The target is a bacterial DUF559 domain-containing protein.

Target sequence: MSLRGDSLYFPYNPALVARAKILRKNMTSTERKLWFEYLRQFPLKVYRQRPIDHYIVDFFCPKLKLVIEVDGETHFIDEAQEYDRVRSEILQGYGLKILRFTNDEVLQNFSAVCTSIEENLPF

Starting minibinder: DDEDEELPSSKGMTKAEFERRYRIAEAEEAEIQRKVAEAEAAGLSDREVAALRSYLNDKALRENLAAYDEMMREKRARLAREQ

Predicted starting complex, target first:
């Protein structure tokens, strides 16, 4: 199937693969909730801890060019703000859309998180 | 669980090098978990702990890539001298 063709894979630094494997085995409880209760059953393939460029993203749906991340807001850490800005610019430069949810959103507003993700489906 | 998803290839990396990188990543994760536990014990909120974990993970990733890029520069330079 052409779905495993070149258009579904983005460049990445191979040094990331070992770390991606560790991250998959050590997903946070919130990431595990989103994966097992929703994303594993998503109608399109979703990868966990996917290397793209110099980054590892929490969840990636190639057919939608959609990155989904569960993280805390890092606005109180100045260094992290600049890093996150550059990261977002590079990923968006590949044509990727980024959806970010806080732990609280996933834990306290789970259905809204799922709806936000589901809205990206073409049907 | 682990078999539901395929990681991309580590093509161009020997098995020994991958295992070394894996052990380094494993040690880094353990260190991040220790710092997260310290933050929890210090009373940081779940939101603050999640932000710290994301920050530490991104920092470790940047440091690993810098080391890898340095190693690759050295390998290319060595190969060029052999030509």
């Amino acid at each position: 199937m052409s779905l495993r063709g070149d258009s579904l894979y983005f460049p990445y630094n191979p040094a990331l693969v070992a770390r991606a494997k560790i991250l998959r085995k050590n997903m946070t409880s919130t990431e595990r909730k989103l994966w097992f209760e929703y994303l594993r059953q998503f109608p399109l393939k979703v990868y966990r801890q996917r290397p793209i460029d110099h980054y590892i993203v929490d969840f990636f749906c190639p057919k939608l060019k959609l990155v989904i991340e569960v993280d805390g807001e890092t606005h109180f850490i100045d260094e992290a703000q600049e890093y996150d800005r550059v990261r977002s610019e590079i990923l968006q430069g590949y044509g990727l859309k980024i959806l970010r949810f806080t732990n609280d959103e996933v834990l306290q507003n789970f259905s809204a998180v799922c709806t936000s993700i589901e809205e990206n489906l073409p049907f | 669980d682990d078999e539901d998803e395929e990681l991309p290839s580590s093509k161009g990396m020997t098995k020994a090098e991958f295992e070394r990188r894996y052990r380094i990543a494993e040690a880094e994760e353990a260190e991040i978990q220790r710092k997260v536990a310290e933050a929890e014990a210090a009373g940081l909120s779940d939101r603050e702990v999640a932000a710290l974990r994301s920050y530490l993970n991104d920092k470790a990733l940047r440091e690993n890539l810098a080391a890898y890029d340095e190693m690759m520069r050295e390998k290319r330079a060595r190969l060029a001298r052999e030509q």

All structures and outcomes are computed rather than measured, with changes in binding reflecting how a predictive model rates each variant's interface.

## Step 1: the N-terminal loop

The first substitution is E5->L, at a binder loop residue that only grazes target R24 and K45. The variant ranks about level with the starting design, which is kept. Leucine merely brushes R24, so neither side chain appears to contribute much.

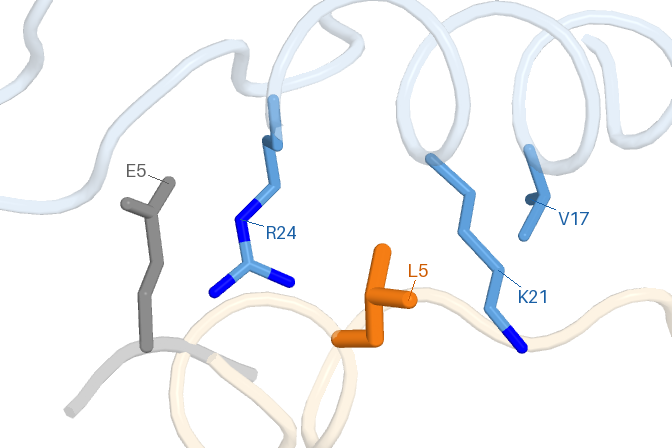
E5->L near target V17, K21 and R24, with the old binder superposed on the new pose (old side chain gray, new orange, target blue). Only one of the repeated predictions is pictured each time, with dashes for its possible hydrogen bonds; the text follows the consensus of the predictions, so the two can differ.

## Step 2: position 54

S54->K replaces a serine in the binder's second helix that hardly reaches target D71 and G72. The modelled interaction gets stronger, and K54 is carried forward. Lysine packs against target D71, G72 and T74 and forms a salt bridge with D84, although binder A25 loses a backbone hydrogen bond to target R19. Length and positive charge probably both suit this acidic patch.

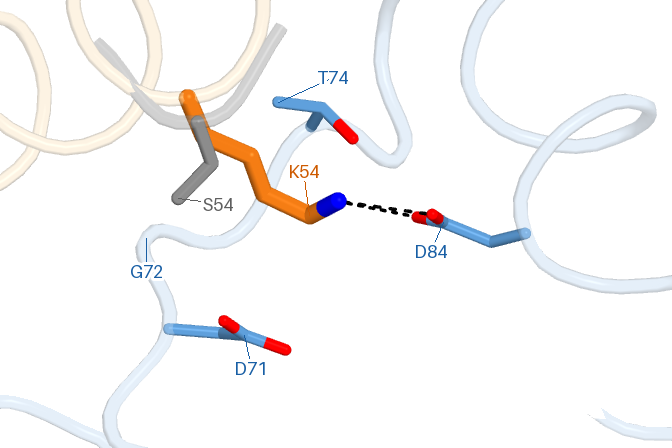
S54->K with target D71, G72, T74 and D84.

## Step 3: two histidines

K54->H/L65->H changes that lysine along with a second-helix leucine lying against target N13, L16 and H54. The pair scores far below the best design so far and is dropped. Binder H54 keeps T74 and hydrogen-bonds to D84, but loses the salt bridge and the packing on D71 and G72. Binder H65 packs and hydrogen-bonds with target H54 while leaving N13 and L16. Lost charge, lost nonpolar packing or both could be responsible.

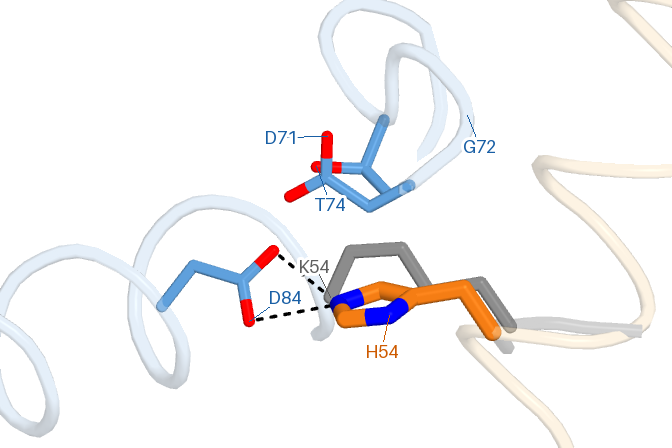
K54->H with target D71, G72, T74 and D84.

## Step 4: positions 3 and 47

In E3->L/R47->K, the loop glutamate skims target Y47, and the second-helix arginine has no lasting partner. The ranking hardly moves, so neither substitution is kept. L3 packs on target R24 and hydrogen-bonds to it through the backbone, K47 grazes E73 and D104, and binder D4 pairs with target K21. These contacts bring no apparent advantage.

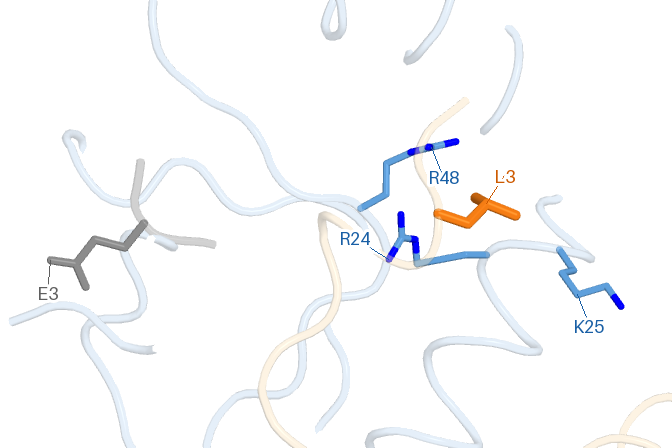
E3->L near target R24, K25 and R48, with the old binder superposed on the new pose.

## Step 5: positions 2 and 26

D2->L/E26->R alters a loop aspartate resting on target K45 and a first-helix glutamate resting on target I22. The modelled interface is about as good as before, and the pair is set aside. L2 finds no steady contact, while R26 still packs on I22, suggesting that this contact depends little on charge.

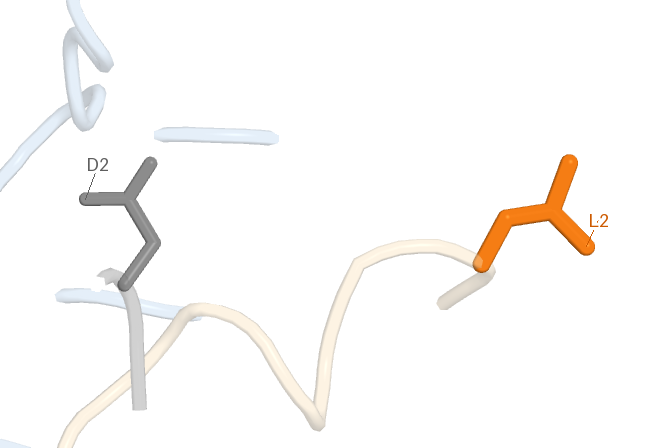
D2->L, with the old binder superposed on the new pose and no target residue close enough to draw.

## Step 6: position 64

N64->M replaces a second-helix asparagine in faint contact with target R19. It is predicted to stabilize the complex and joins K54 in the best design so far. Methionine packs on target A15 and L16, where a flexible nonpolar chain plausibly fits better than a short polar amide.

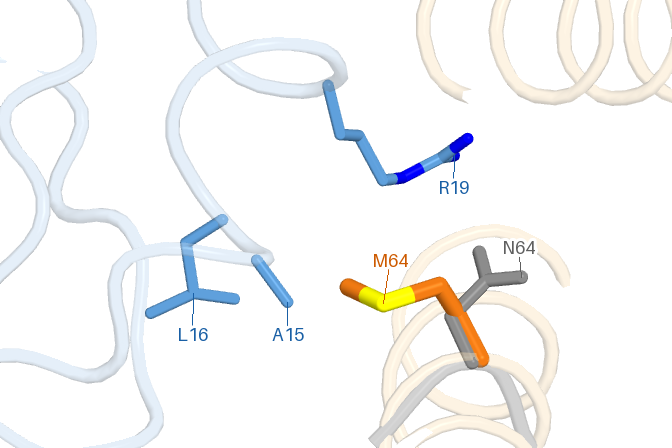
N64->M with target A15, L16 and R19.

## Step 7: positions 3 and 58

E3->D/D58->M changes a glutamate that brushes target R48 and a second-helix aspartate that packs on target Y83, close to the like charge of D84. The variant ranks about the same and is not retained. D3 grazes R24, M58 packs on target E79, A80 and Y83, and binder K54 adds polar bonds to D71 and G72. The contacts do not explain why relieving the apparent repulsion brings no gain.

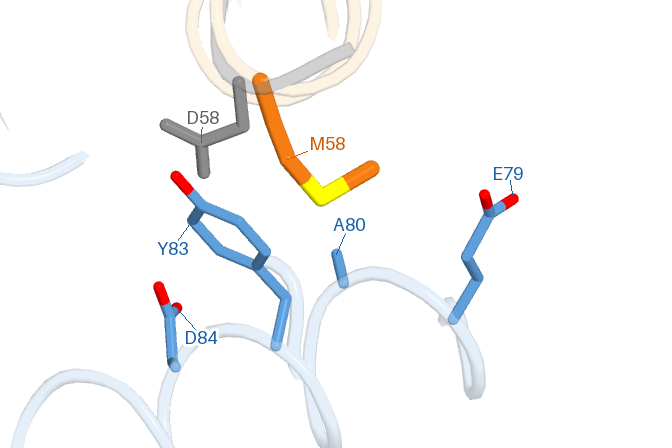
D58->M with target E79, A80, Y83 and D84.

## Step 8: positions 1 and 51

Before D1->Q/A51->S, the terminal aspartate forms a salt bridge with target R48, and the second-helix alanine sits against target F76. The modelled interaction is essentially unchanged, and the design stays as it was. Q1 has no steady partner and S51 only skims E73 and H75, so both original contacts seem dispensable.

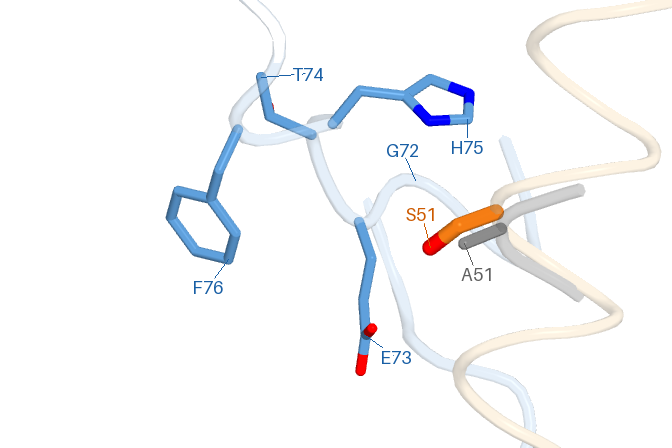
A51->S with target G72, E73, T74, H75 and F76.

## Step 9: position 61

L61->E puts a carboxylate in place of a second-helix leucine that packs on target L16. The modelled interface deteriorates, and leucine stays. E61 packs on target I56 and hydrogen-bonds to Y83, but neither it nor binder M64 now packs on L16. Binder R53 also loses its hydrogen bond to the backbone of target N26. In this setting, the new contacts apparently fail to cover the losses.

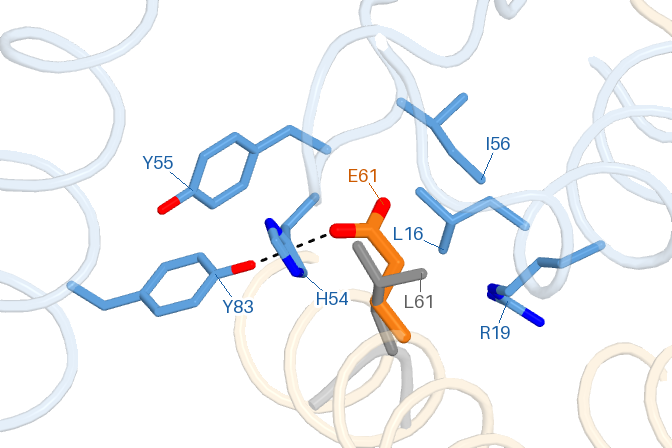
L61->E with target L16, R19, H54, Y55, I56 and Y83.

## Step 10: positions 3 and 6

E3->A/E6->D shortens two loop glutamates, the first lightly touching target R48 and the second R24, Y47 and R50. The pair scores on a par with the best design so far and is left out. A3 packs on target K25, while D6 gains a salt bridge with K45, packing on Y47 and a backbone hydrogen bond to R24. The loop may have several comparable ways to lie on this basic surface.

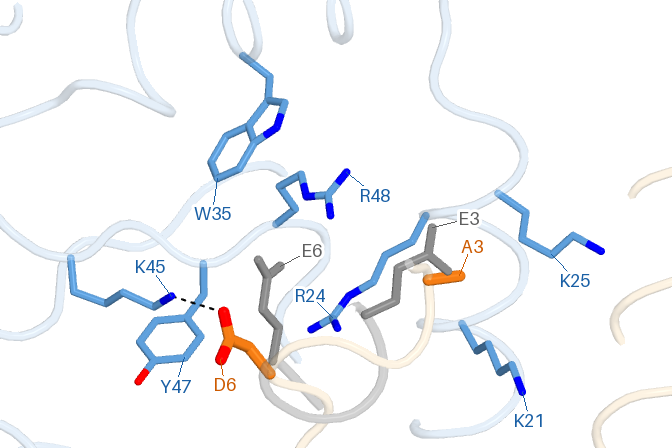
E3->A/E6->D with target K21, R24, K25, W35, K45, Y47 and R48.

## Step 11: position 3

E3->M changes only the glutamate that grazes target R48. The ranking holds steady, and E3 remains. Methionine packs on target K25 much as alanine does, suggesting that size matters little here.

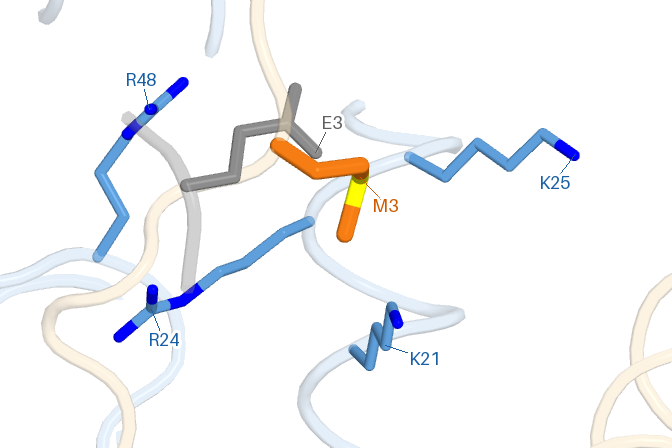
E3->M with target K21, R24, K25 and R48.

## Step 12: position 29

E29->Q removes the charge from a first-helix residue lying against target I22 and N26. The substitution is predicted to be about neutral and is not adopted. Glutamine keeps both contacts, probably through its similar shape. Binder R53 and N57 lose hydrogen bonds to target N26 and R19, respectively, at no evident cost.

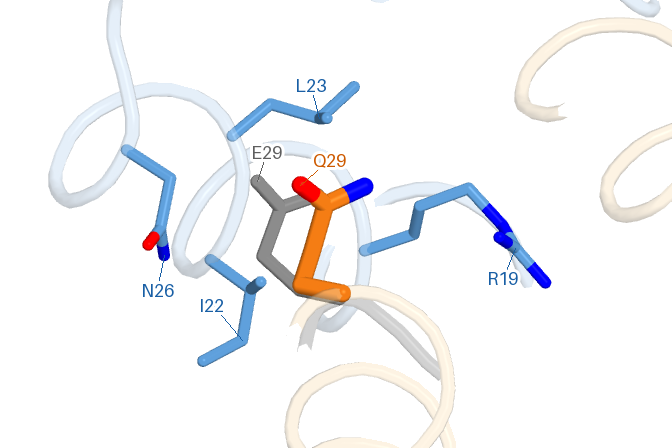
E29->Q with target R19, I22, L23 and N26.

## Step 13: positions 21 and 61

R21->M/L61->E changes a first-helix arginine packed on target A15 and the leucine packed on target L16. This variant ranks higher, and both substitutions are carried forward. M21 keeps the A15 contact, while E61 packs on target Y55 and hydrogen-bonds to Y83 and the backbone of I56. Binder M64 moves from A15 and L16 to R19, and binder Y22 and Y68 gain packing on target A18 and P14, respectively.

Since L61->E alone ranks lower in the same background, R21->M makes the difference, perhaps by removing a positive charge near target R19. Without a test of R21->M alone, it is unclear whether E61 helps or is merely accommodated.

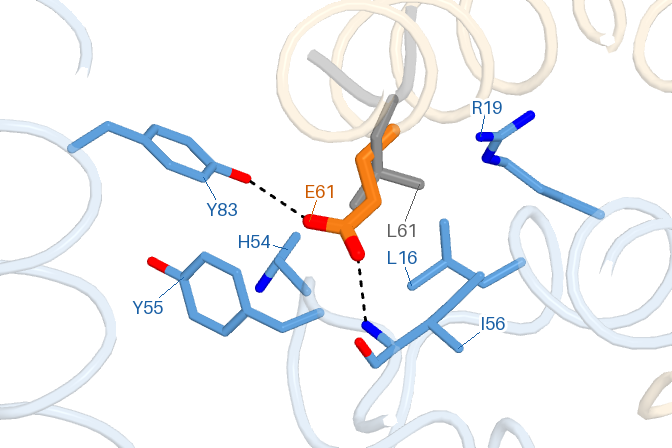
L61->E in the double variant, with target L16, R19, H54, Y55, I56 and Y83.

## Step 14: position 55

Y55->R replaces a tyrosine in the binder's second helix that leans on target I77. The modelled interaction is neither clearly stronger nor weaker, so tyrosine stays. Arginine makes no steady contact, implying that the ring's packing is not essential.

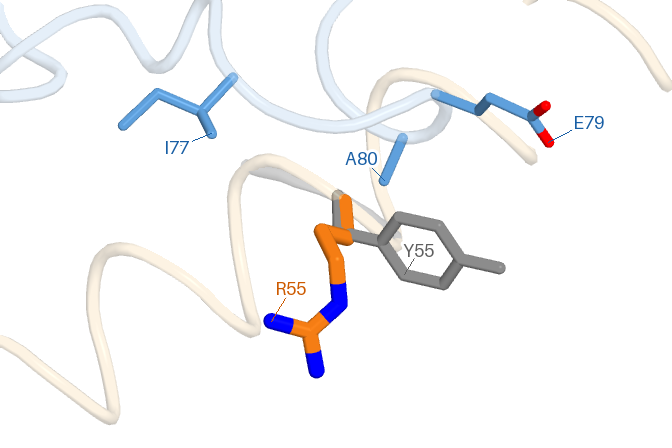
Binder Y55->R with target I77, E79 and A80.

## Step 15: position 6

E6->D shortens a loop glutamate that now forms salt bridges with target R24 and R48. The variant ranks much the same, and E6 is retained. Aspartate pairs with target K45 instead, packs on Y47 and makes a backbone hydrogen bond to R50, apparently an even trade.

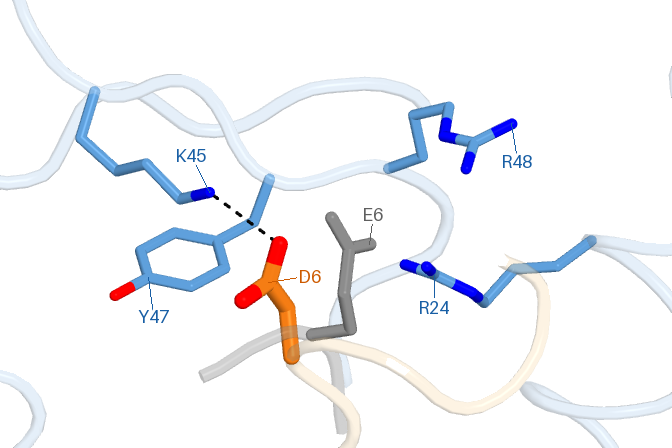
E6->D with target R24, K45, Y47 and R48.

## Step 16: positions 25 and 55

A25->E/Y55->H changes a first-helix alanine nestled against target R19 and I22, along with the tyrosine on target I77. The pair is predicted to destabilize the complex severely and is discarded. The variant cannot be placed reliably, so its contacts are unknown. Because position 55 tolerates arginine, crowding by E25 is the likelier cause, though neither substitution is tested alone.

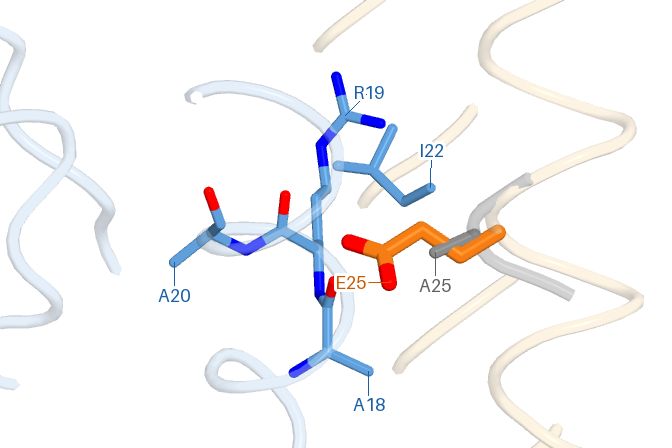
A25->E near target A18, R19, A20 and I22, with the variant superposed on the earlier design's pose.

## Step 17: position 26

E26->K reverses the charge of the first-helix residue on target I22. It scores about even with the best design so far and is not kept. Lysine still packs on I22, and binder E29 gains a salt bridge with target R19. As with arginine, the side chain's aliphatic stem probably supplies the packing.

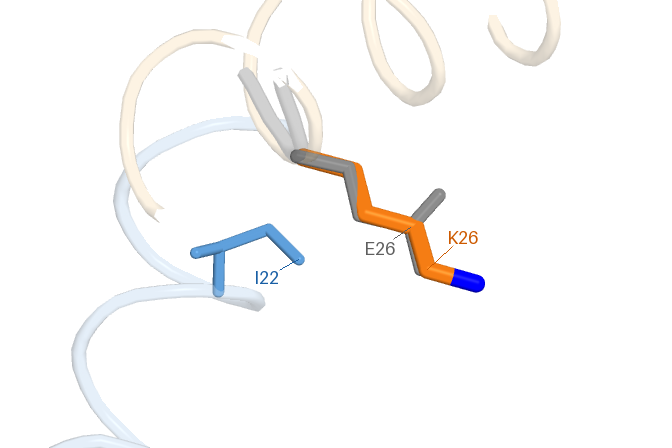
E26->K with target I22.

## Step 18: positions 11 and 61

K11->F/E61->S replaces a loop lysine that packs on target Y12 and P14 and hydrogen-bonds to the Y12 backbone, plus the glutamate contacting target Y55, I56 and Y83. The ranking barely shifts, and neither is adopted. F11 keeps the packing without the hydrogen bond, and S61 only brushes L16, R19 and I56. Unless gains elsewhere, such as binder E29 pairing with target R19, mask their loss, the E61 hydrogen bonds seem to matter little.

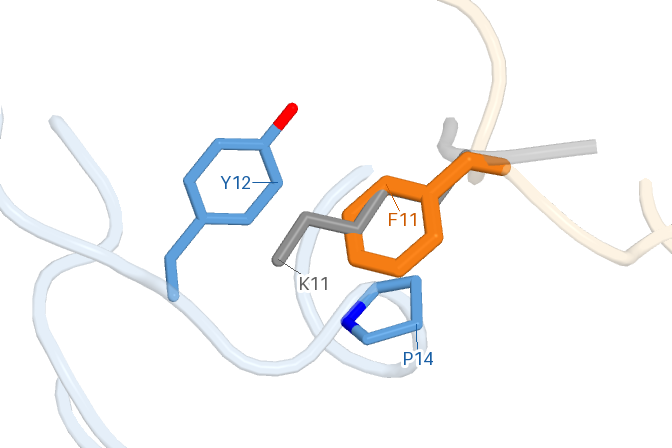
K11->F with target Y12 and P14.

## What the predictions favor

The best design overall comes from step 13 and carries R21->M/S54->K/L61->E/N64->M. It ranks far above the start, with a confidently predicted interface.

Final minibinder: DDEDEELPSSKGMTKAEFERMYRIAEAEEAEIQRKVAEAEAAGLSDREVAALRKYLNDKAEREMLAAYDEMMREKRARLAREQ

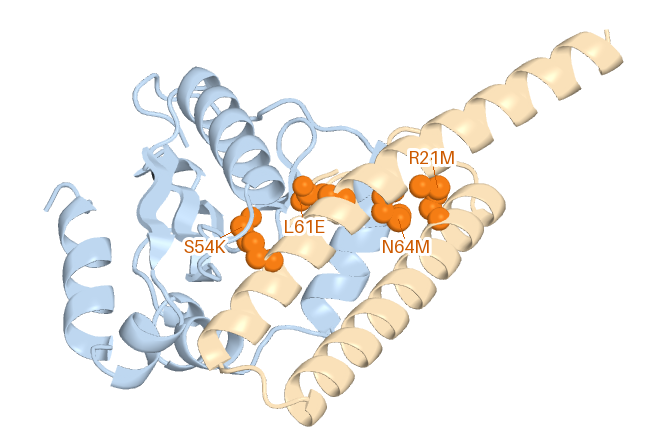
The final complex, with the target pale blue, the binder pale orange and side chains that differ from the start as orange spheres.

The predictions favor a long, positive side chain at binder position 54, reaching target D71, T74 and D84. They also favor methionine at 64 and, at least alongside E61, at 21, facing the target helix around A15 and R19. Binder L7, P8, F18 and Y22 pack on the target in both the starting and final models, but are untested.

A small residue at 25 and leucine at 65 are the cautious choices, although the evidence comes from paired substitutions. The changes to avoid are K54->H/L65->H, A25->E/Y55->H and L61->E without R21->M. Substitutions tried in the N-terminal loop and at 26, 29, 47, 51 and 58 make little predicted difference, even when they add contacts.